The target was the host attachment protein.

Target sequence: MKNIGIWLDKDKALIFKLTDDMEVFETIISNIENFHIHGGSGTRFKGGPQDVIQDSKYLEREKHQFKAYFKEIALEIENADGILIFGPAEAKDKLKKELEDSYKDINAKVKAVQIADSMTDNQVKAWVRDFFKSN

Starting minibinder sequence: MLKVLEPYSEEQRRLITAAGNLLVKAQTQPLSDEAYNDARVTSRANYEAAGISEDEFIRVVAEALKERKARGGGFEFPQ

The predicted pose of the binder on its target:
Amino acid sequence: MKNIGIWLDKDKALIFKLTDDMEVFETIISNIENFHIHGGSGTRFKGGPQDVIQDSKYLEREKHQFKAYFKEIALEIENADGILIFGPAEAKDKLKKELEDSYKDINAKVKAVQIADSMTDNQVKAWVRDFFKSN
Amino acid sequence: MLKVLEPYSEEQRRLITAAGNLLVKAQTQPLSDEAYNDARVTSRANYEAAGISEDEFIRVVAEALKERKARGGGFEFPQ
């Protein structure tokens, strides 16, 4: 029996594997760049084709970065019997959608997607242990 | 030689030991993001080259750690 919990946001995935033999904790660091709108000082009126082109290049790069991030996560969880996904923001929901679209065998093992604030490694481990203890 | 490694060939033992040391390094040492990721990926490459699954690898590492704890030793980190 191998049960895996994944806490993730845009920057990292904390993966805790509960196996019959030992617990394994892994971290996957994303390479997703943050798009920052420069505000406060020096703000300029935005508009026109160049802003659209810049936004489109950003969105396409971000999509590629998310796919790479989720592919690495999928590799680490592909043999799980049960999967918990949790996290504070939309990355958990994007991962679930990617699994539905591209990793159907893995998706069939997802037991829940839960909202959770940022937490320490030990808090993640406790959350995952408590979730699978109820099974 | 650890008892858990006896069923494996000499080449498998070398690869599994290297993979196990990298797993322990990744879980116990303060590593940069690059060094951590290198250790994690290289550990997987080694046990896959030994022809064993992750589940078998985790079982072997768990048994190796128990055996070394009983003897008062531990895994050696790779050079």

All structures and binding effects described here were predicted computationally, and none was measured.

Introduced together, isoleucine 58 to tyrosine and glutamate 76 to alanine were a large predicted setback for binding. Binder Ile58, in helix 3, had packed against target Met22 and Val24, whereas binder Glu76 lay in a loop without lasting contacts. The variant could not be placed reliably on the target, and the starting sequence remained the best design so far.

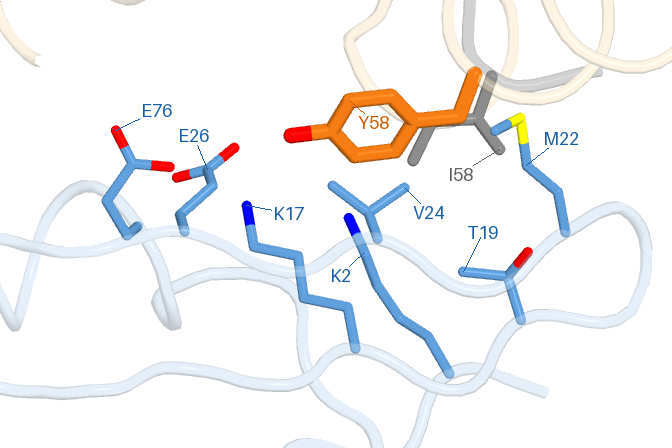
Isoleucine 58 to tyrosine overlaid on the earlier pose near target Met22 and Val24, with the old side chain gray, the new one orange and target residues blue. Here and below, any dashes link polar atoms that lie close in one sampled model; the text follows the consensus of the predictions, so the two can differ.

Against the target, isoleucine 58 to tyrosine with arginine 59 to glutamine made for a much worse predicted binder. Binder Arg59 had rested against target Asp21, and glutamine removed a positive charge beside that acid. With no dependable binding mode, the two effects could not be separated.

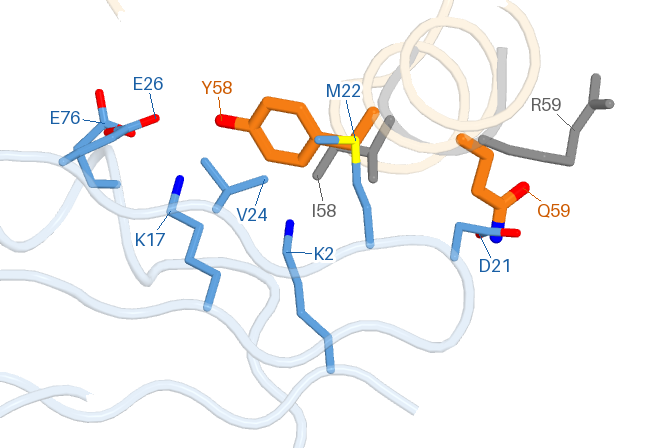
Isoleucine 58 to tyrosine and arginine 59 to glutamine overlaid on the earlier pose near target Asp21, Met22 and Val24.

Isoleucine 58 to tyrosine alone was predicted to be strongly unfavorable. The binder's position again became uncertain, so this mutation was sufficient to disrupt the starting design. In this sequence, the larger ring may have been difficult to settle against target Met22 and Val24.

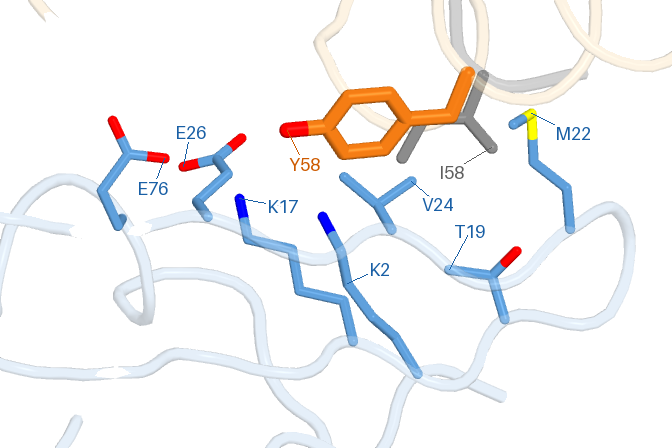
Isoleucine 58 to tyrosine overlaid on the earlier pose near target Lys17, Thr19, Met22 and Val24.

Put simply, aspartate 55 to tyrosine was expected to make the binder stick far less tightly. Binder Asp55, in helix 3, had formed a salt bridge with target Lys2, which a neutral ring could not replace. No reliable complex emerged, suggesting that this charge pair helped to position the helix.

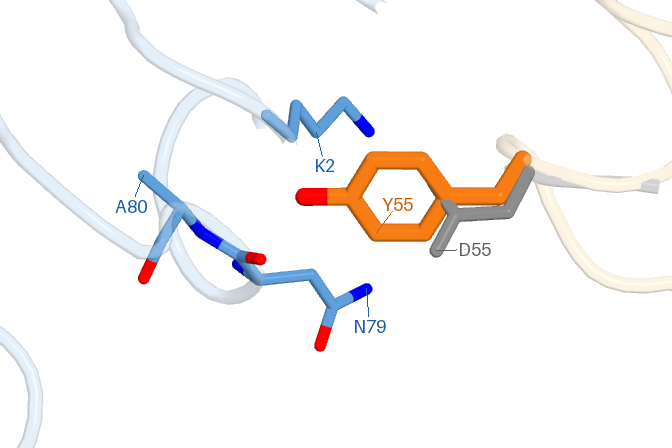
Aspartate 55 to tyrosine overlaid on the earlier pose near target Lys2, Asn79 and Ala80.

Asparagine 37 to arginine with glutamate 54 to histidine was a major setback for predicted binding. Binder Asn37, in helix 2, had only grazed target Glu72. Binder Glu54, in helix 3, had formed salt bridges with target Lys2 and Lys17, although it also lay near the like charges of target Glu26 and Glu76. Loss of those bridges was a plausible cause, but the variant's placement was uncertain and neither mutation was tested alone.

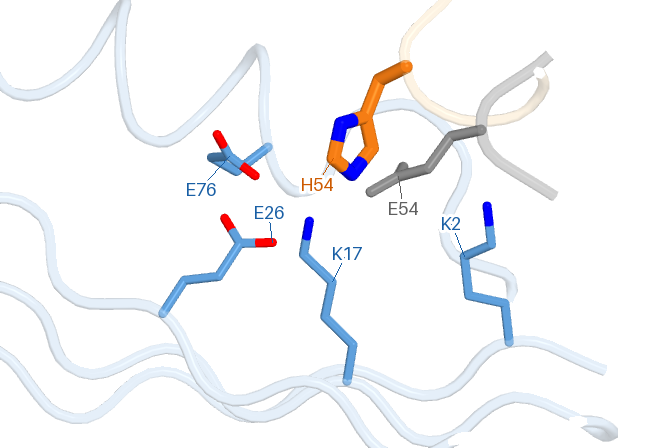
Glutamate 54 to histidine, with target Lys2, Lys17, Glu26 and Glu76.

Glutamine 27 to leucine with alanine 62 to valine made for a far weaker binder in the predictions. Binder Gln27, in helix 1, had brushed target Val24 and Phe25, and Ala62, in helix 3, had packed against target Asp21 and Met22. Leucine gave up a polar amide and valine added bulk at a close contact. Either might have explained the lack of a convincing complex.

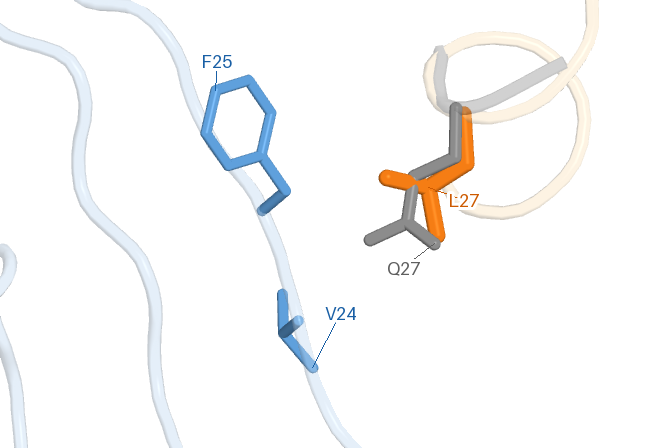
Glutamine 27 to leucine overlaid on the earlier pose near target Val24 and Phe25.

The computed effect of aspartate 38 to threonine with glutamate 54 to leucine was highly unfavorable. Binder Asp38, in helix 2, had no persistent contact, while leucine removed the acid that paired with target Lys2 and Lys17. The binding mode was unresolved. Both designs lacking Glu54 thus fared poorly, consistent with a need for its charge, although each carried a second mutation.

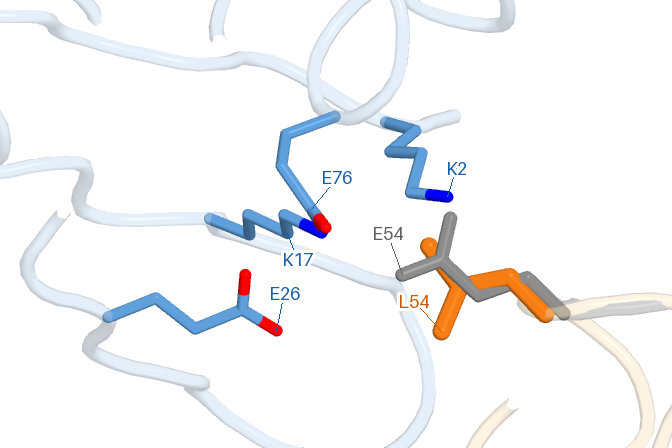
Glutamate 54 to leucine overlaid on the earlier pose near target Lys2, Lys17, Glu26 and Glu76.

Tyrosine 36 to phenylalanine with isoleucine 58 to methionine was predicted to make the binder stick much less tightly. Binder Tyr36, in helix 2, had packed on target Thr27 and hydrogen bonded to its backbone. Phenylalanine left no polar group there, and methionine put a more flexible chain beside target Met22 and Val24. No trustworthy model showed which mattered more.

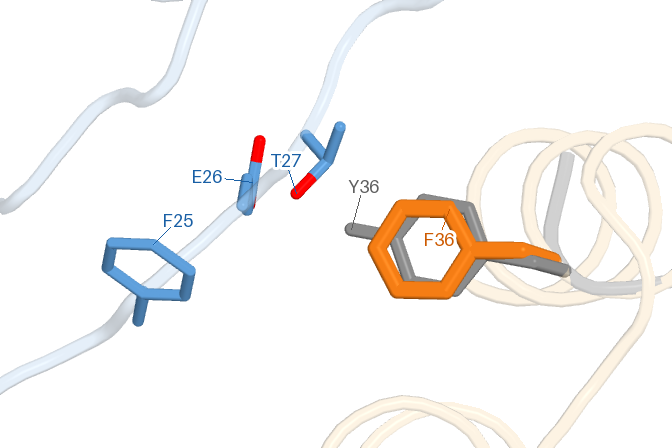
Tyrosine 36 to phenylalanine overlaid on the earlier pose near target Phe25, Glu26 and Thr27.

Introduced as a pair, arginine 44 to tyrosine and arginine 59 to glutamate were a severe setback for modelled binding. Binder Arg44, in helix 2, had packed on target Leu75 and formed a salt bridge with target Glu76. The mutations removed that charge pair and put an acid beside target Asp21, where repulsion was possible. The variant found no well-defined position, and the starting sequence was still the best design so far.

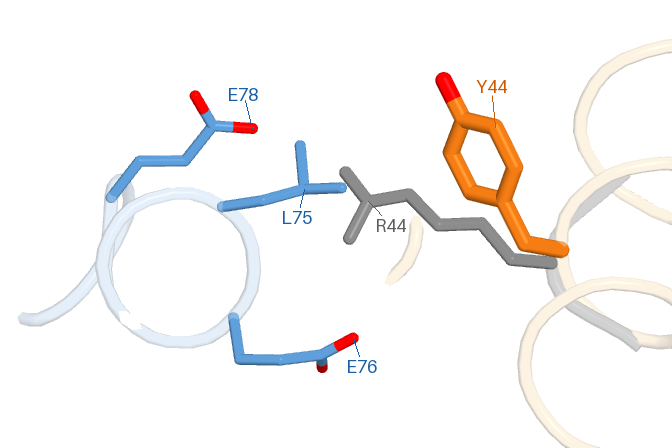
Arginine 44 to tyrosine overlaid on the earlier pose near target Leu75, Glu76 and Glu78.

Against the target, valine 41 to lysine with isoleucine 58 to tyrosine made for a much better predicted binder. Binder Val41, in helix 2, had made no stable contact, whereas Lys41 formed a salt bridge with target Glu72. Tyr58 kept the packing on target Met22 and Val24, extended it to Lys17 and Thr19, and hydrogen bonded to Lys17. Binder Leu23 also gained contact with target Met22 as Ala62 lost it, and binder Glu54 no longer lay close to target Glu26.

Because Tyr58 alone had been harmful, Lys41 made the difference in this background, perhaps by steadying an arrangement in which the ring could fit. Lys41 was not tested by itself. Both mutations were carried forward in the best design so far.

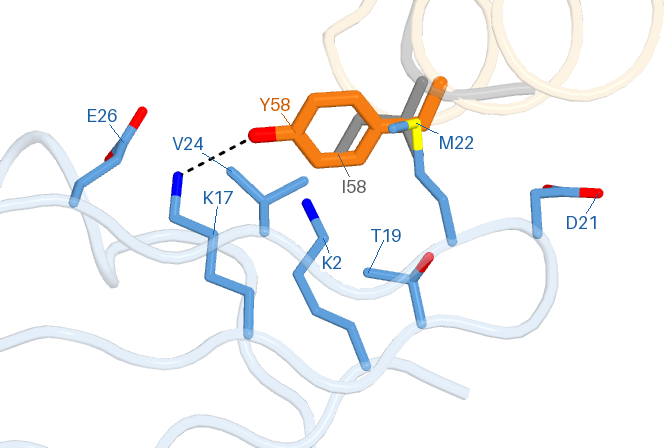
Isoleucine 58 to tyrosine, with target Lys17, Thr19, Met22 and Val24.

Glutamine 27 to lysine with arginine 44 to glutamine had essentially no effect on predicted binding. In the best design so far, binder Gln27 had hydrogen bonded to the backbone of target Phe25, and Arg44 had engaged the target's Leu75 backbone, Glu76 and Glu78. The variant bound in a different pose. Lys27 formed a salt bridge with target Asp11, packed on Ile29 and hydrogen bonded to Ser30 and the Ile32 backbone, while Gln44 only skimmed target Glu33 and Arg61. One set of contacts had been traded for another, and neither mutation was kept.

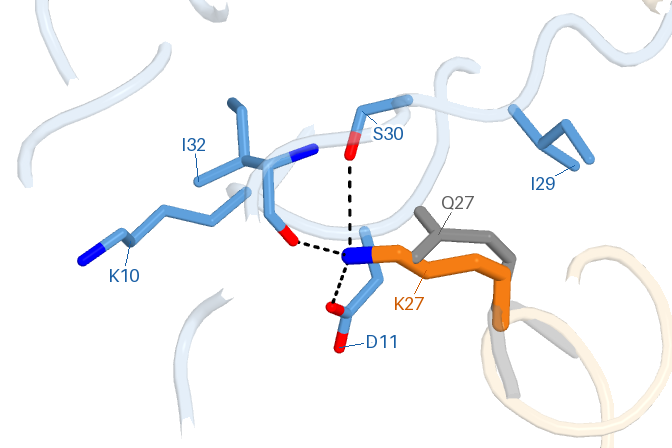
Glutamine 27 to lysine, with the old binder overlaid on the new pose near target Asp11, Ile29, Ser30 and Ile32.

Put simply, tyrosine 36 to lysine was predicted to make the binder stick more tightly. Lys36 gave up the hydrogen bond to the backbone of target Thr27 but still packed on that residue, and it added a salt bridge with target Asp121. Lysine probably suited the site by combining a hydrocarbon stem with a charged tip. Nearby, binder Asp33 gained a salt bridge with target Lys12 and packing on Thr27, and binder Asn37 packed on target Ile29. This variant became the best design so far.

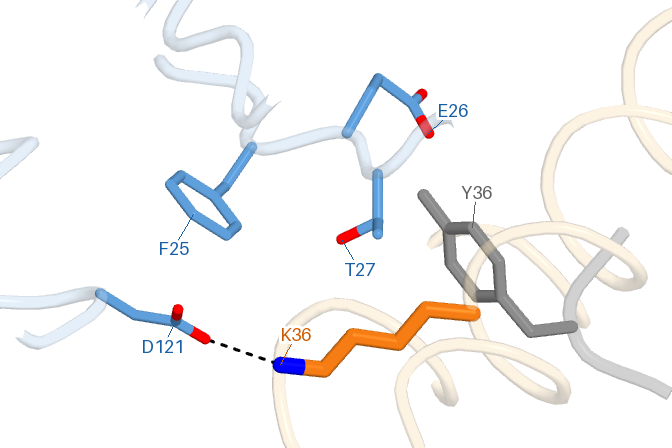
Tyrosine 36 to lysine, with target Thr27 and Asp121.

Introduced into this binder, arginine 44 to leucine was a roughly neutral change for predicted binding and was not retained. Leu44 lost the packing on target Leu75 and the salt bridge with target Glu76, and binder Arg40 stopped packing on that glutamate. However, Arg44 had also lain near the positive target Lys17, so relief of repulsion may have offset the losses.

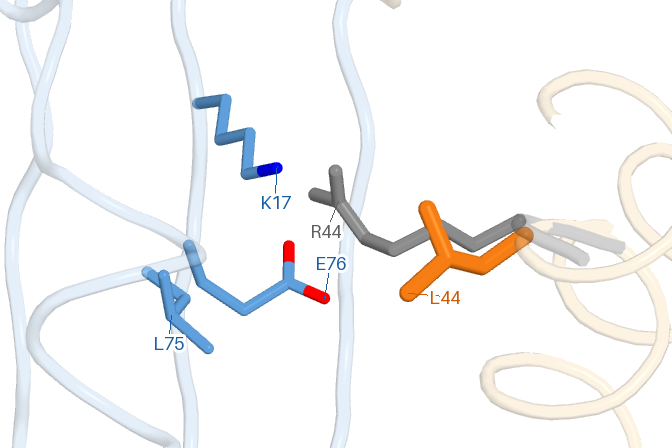
Arginine 44 to leucine, with target Lys17, Leu75 and Glu76.

Glutamine 29 to tyrosine made for a practically unchanged binder in the predictions and was not adopted. Neither side chain at this binder loop position contacted the target consistently. Binder Asp33 came near the like charge of target Asp121, without evident cost.

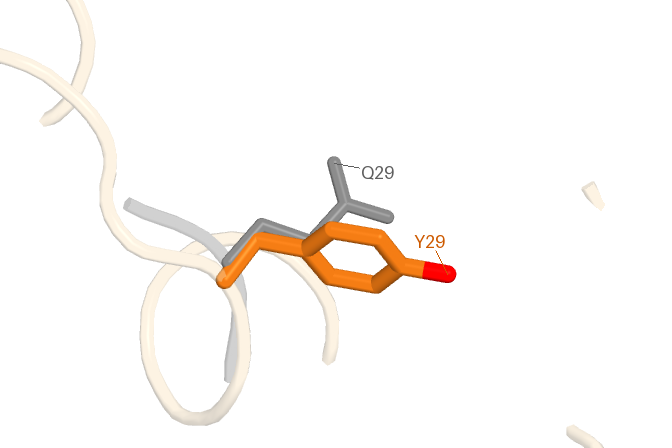
Glutamine 29 to tyrosine, with no target residue close enough to be drawn.

Aspartate 33 to alanine had little computed effect on binding and was not kept. Binder Asp33, in helix 2, had paired with target Lys12 and packed on Thr27, whereas alanine made only glancing contact with Thr27 and Ile29. Binder Lys36 also lost its packing on Thr27. The contacts did not explain why these losses were tolerated.

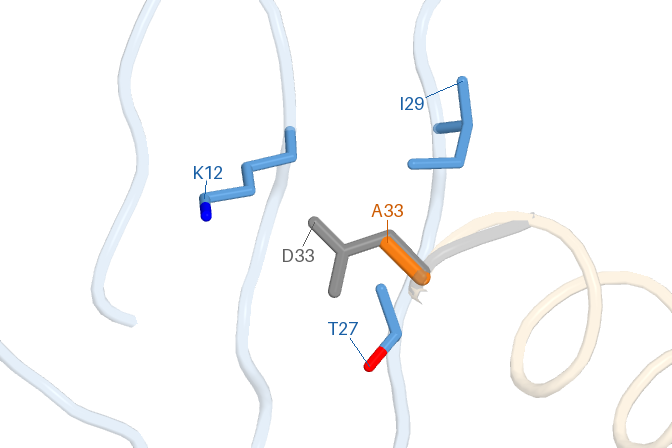
Aspartate 33 to alanine, with target Lys12, Thr27 and Ile29.

With glutamine 27 to asparagine, the binder was expected to stick about as tightly as before. The shorter amide preserved the hydrogen bond to the backbone of target Phe25, which probably accounted for the tolerance, and its packing shifted from Val24 to Phe25. Binder Asp33 again approached target Asp121. Gln27 was retained.

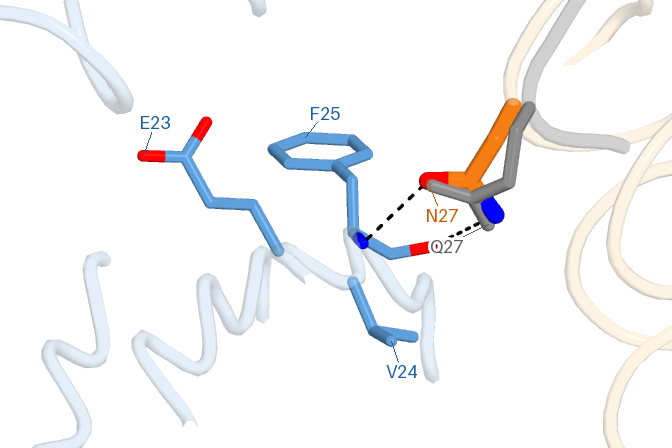
Glutamine 27 to asparagine, with target Glu23, Val24 and Phe25.

Introduced together, arginine 40 to lysine and arginine 44 to alanine were a large setback for predicted binding, and both were discarded. Binder Arg40, in helix 2, had formed salt bridges with target Glu72 and Glu76, hydrogen bonded to the Thr27 backbone and packed on Glu26, Ile28 and Glu76. Lysine kept the charge but lacked the broad guanidinium group that can serve several partners at once, and no reliable complex was obtained. Since leucine had been tolerated at position 44, loss of Arg40 was the likelier cause, although it was not isolated.

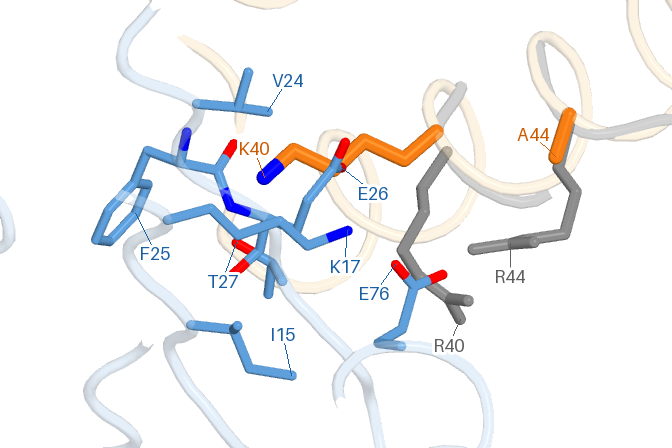
Arginine 40 to lysine and arginine 44 to alanine overlaid on the earlier pose near target Lys17, Glu26, Thr27 and Glu76.

The best design overall carried tyrosine 36 to lysine, valine 41 to lysine and isoleucine 58 to tyrosine. It was predicted to bind far better than the starting design, with a confidently modelled interface.

Final sequence: MLKVLEPYSEEQRRLITAAGNLLVKAQTQPLSDEAKNDARKTSRANYEAAGISEDEFYRVVAEALKERKARGGGFEFPQ

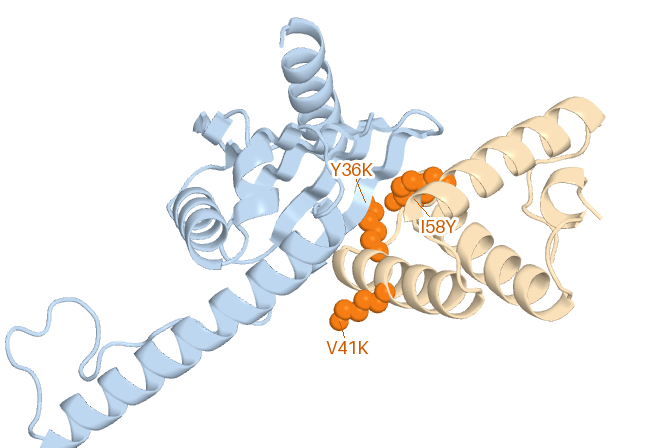
The whole final complex, with the target pale blue, the binder pale orange and side chains that differ from the start as orange spheres.

Overall, the predictions favored positive side chains on binder helix 2, with Arg40 engaging target Glu72 and Glu76, and Lys36 reaching target Asp121. On helix 3, they favored acids at positions 54 and 55 facing target Lys2 and, for Glu54, Lys17. Tyr58 covered target Lys17, Thr19, Met22 and Val24, but was favored only alongside Lys41, even though the Lys41 salt bridge did not persist in the final model. Binder Leu23 and Val61 added nonpolar packing on target Met22, and either amide at position 27 could bond to the target's Phe25 backbone.

Binder positions 29, 33 and 44 accepted the single mutations tried, without predicted gain. The predictions argued against removing the charge of Asp55 or introducing Tyr58 alone and, on evidence from paired mutations only, against replacing Arg40, Glu54 or Arg59, or enlarging Ala62.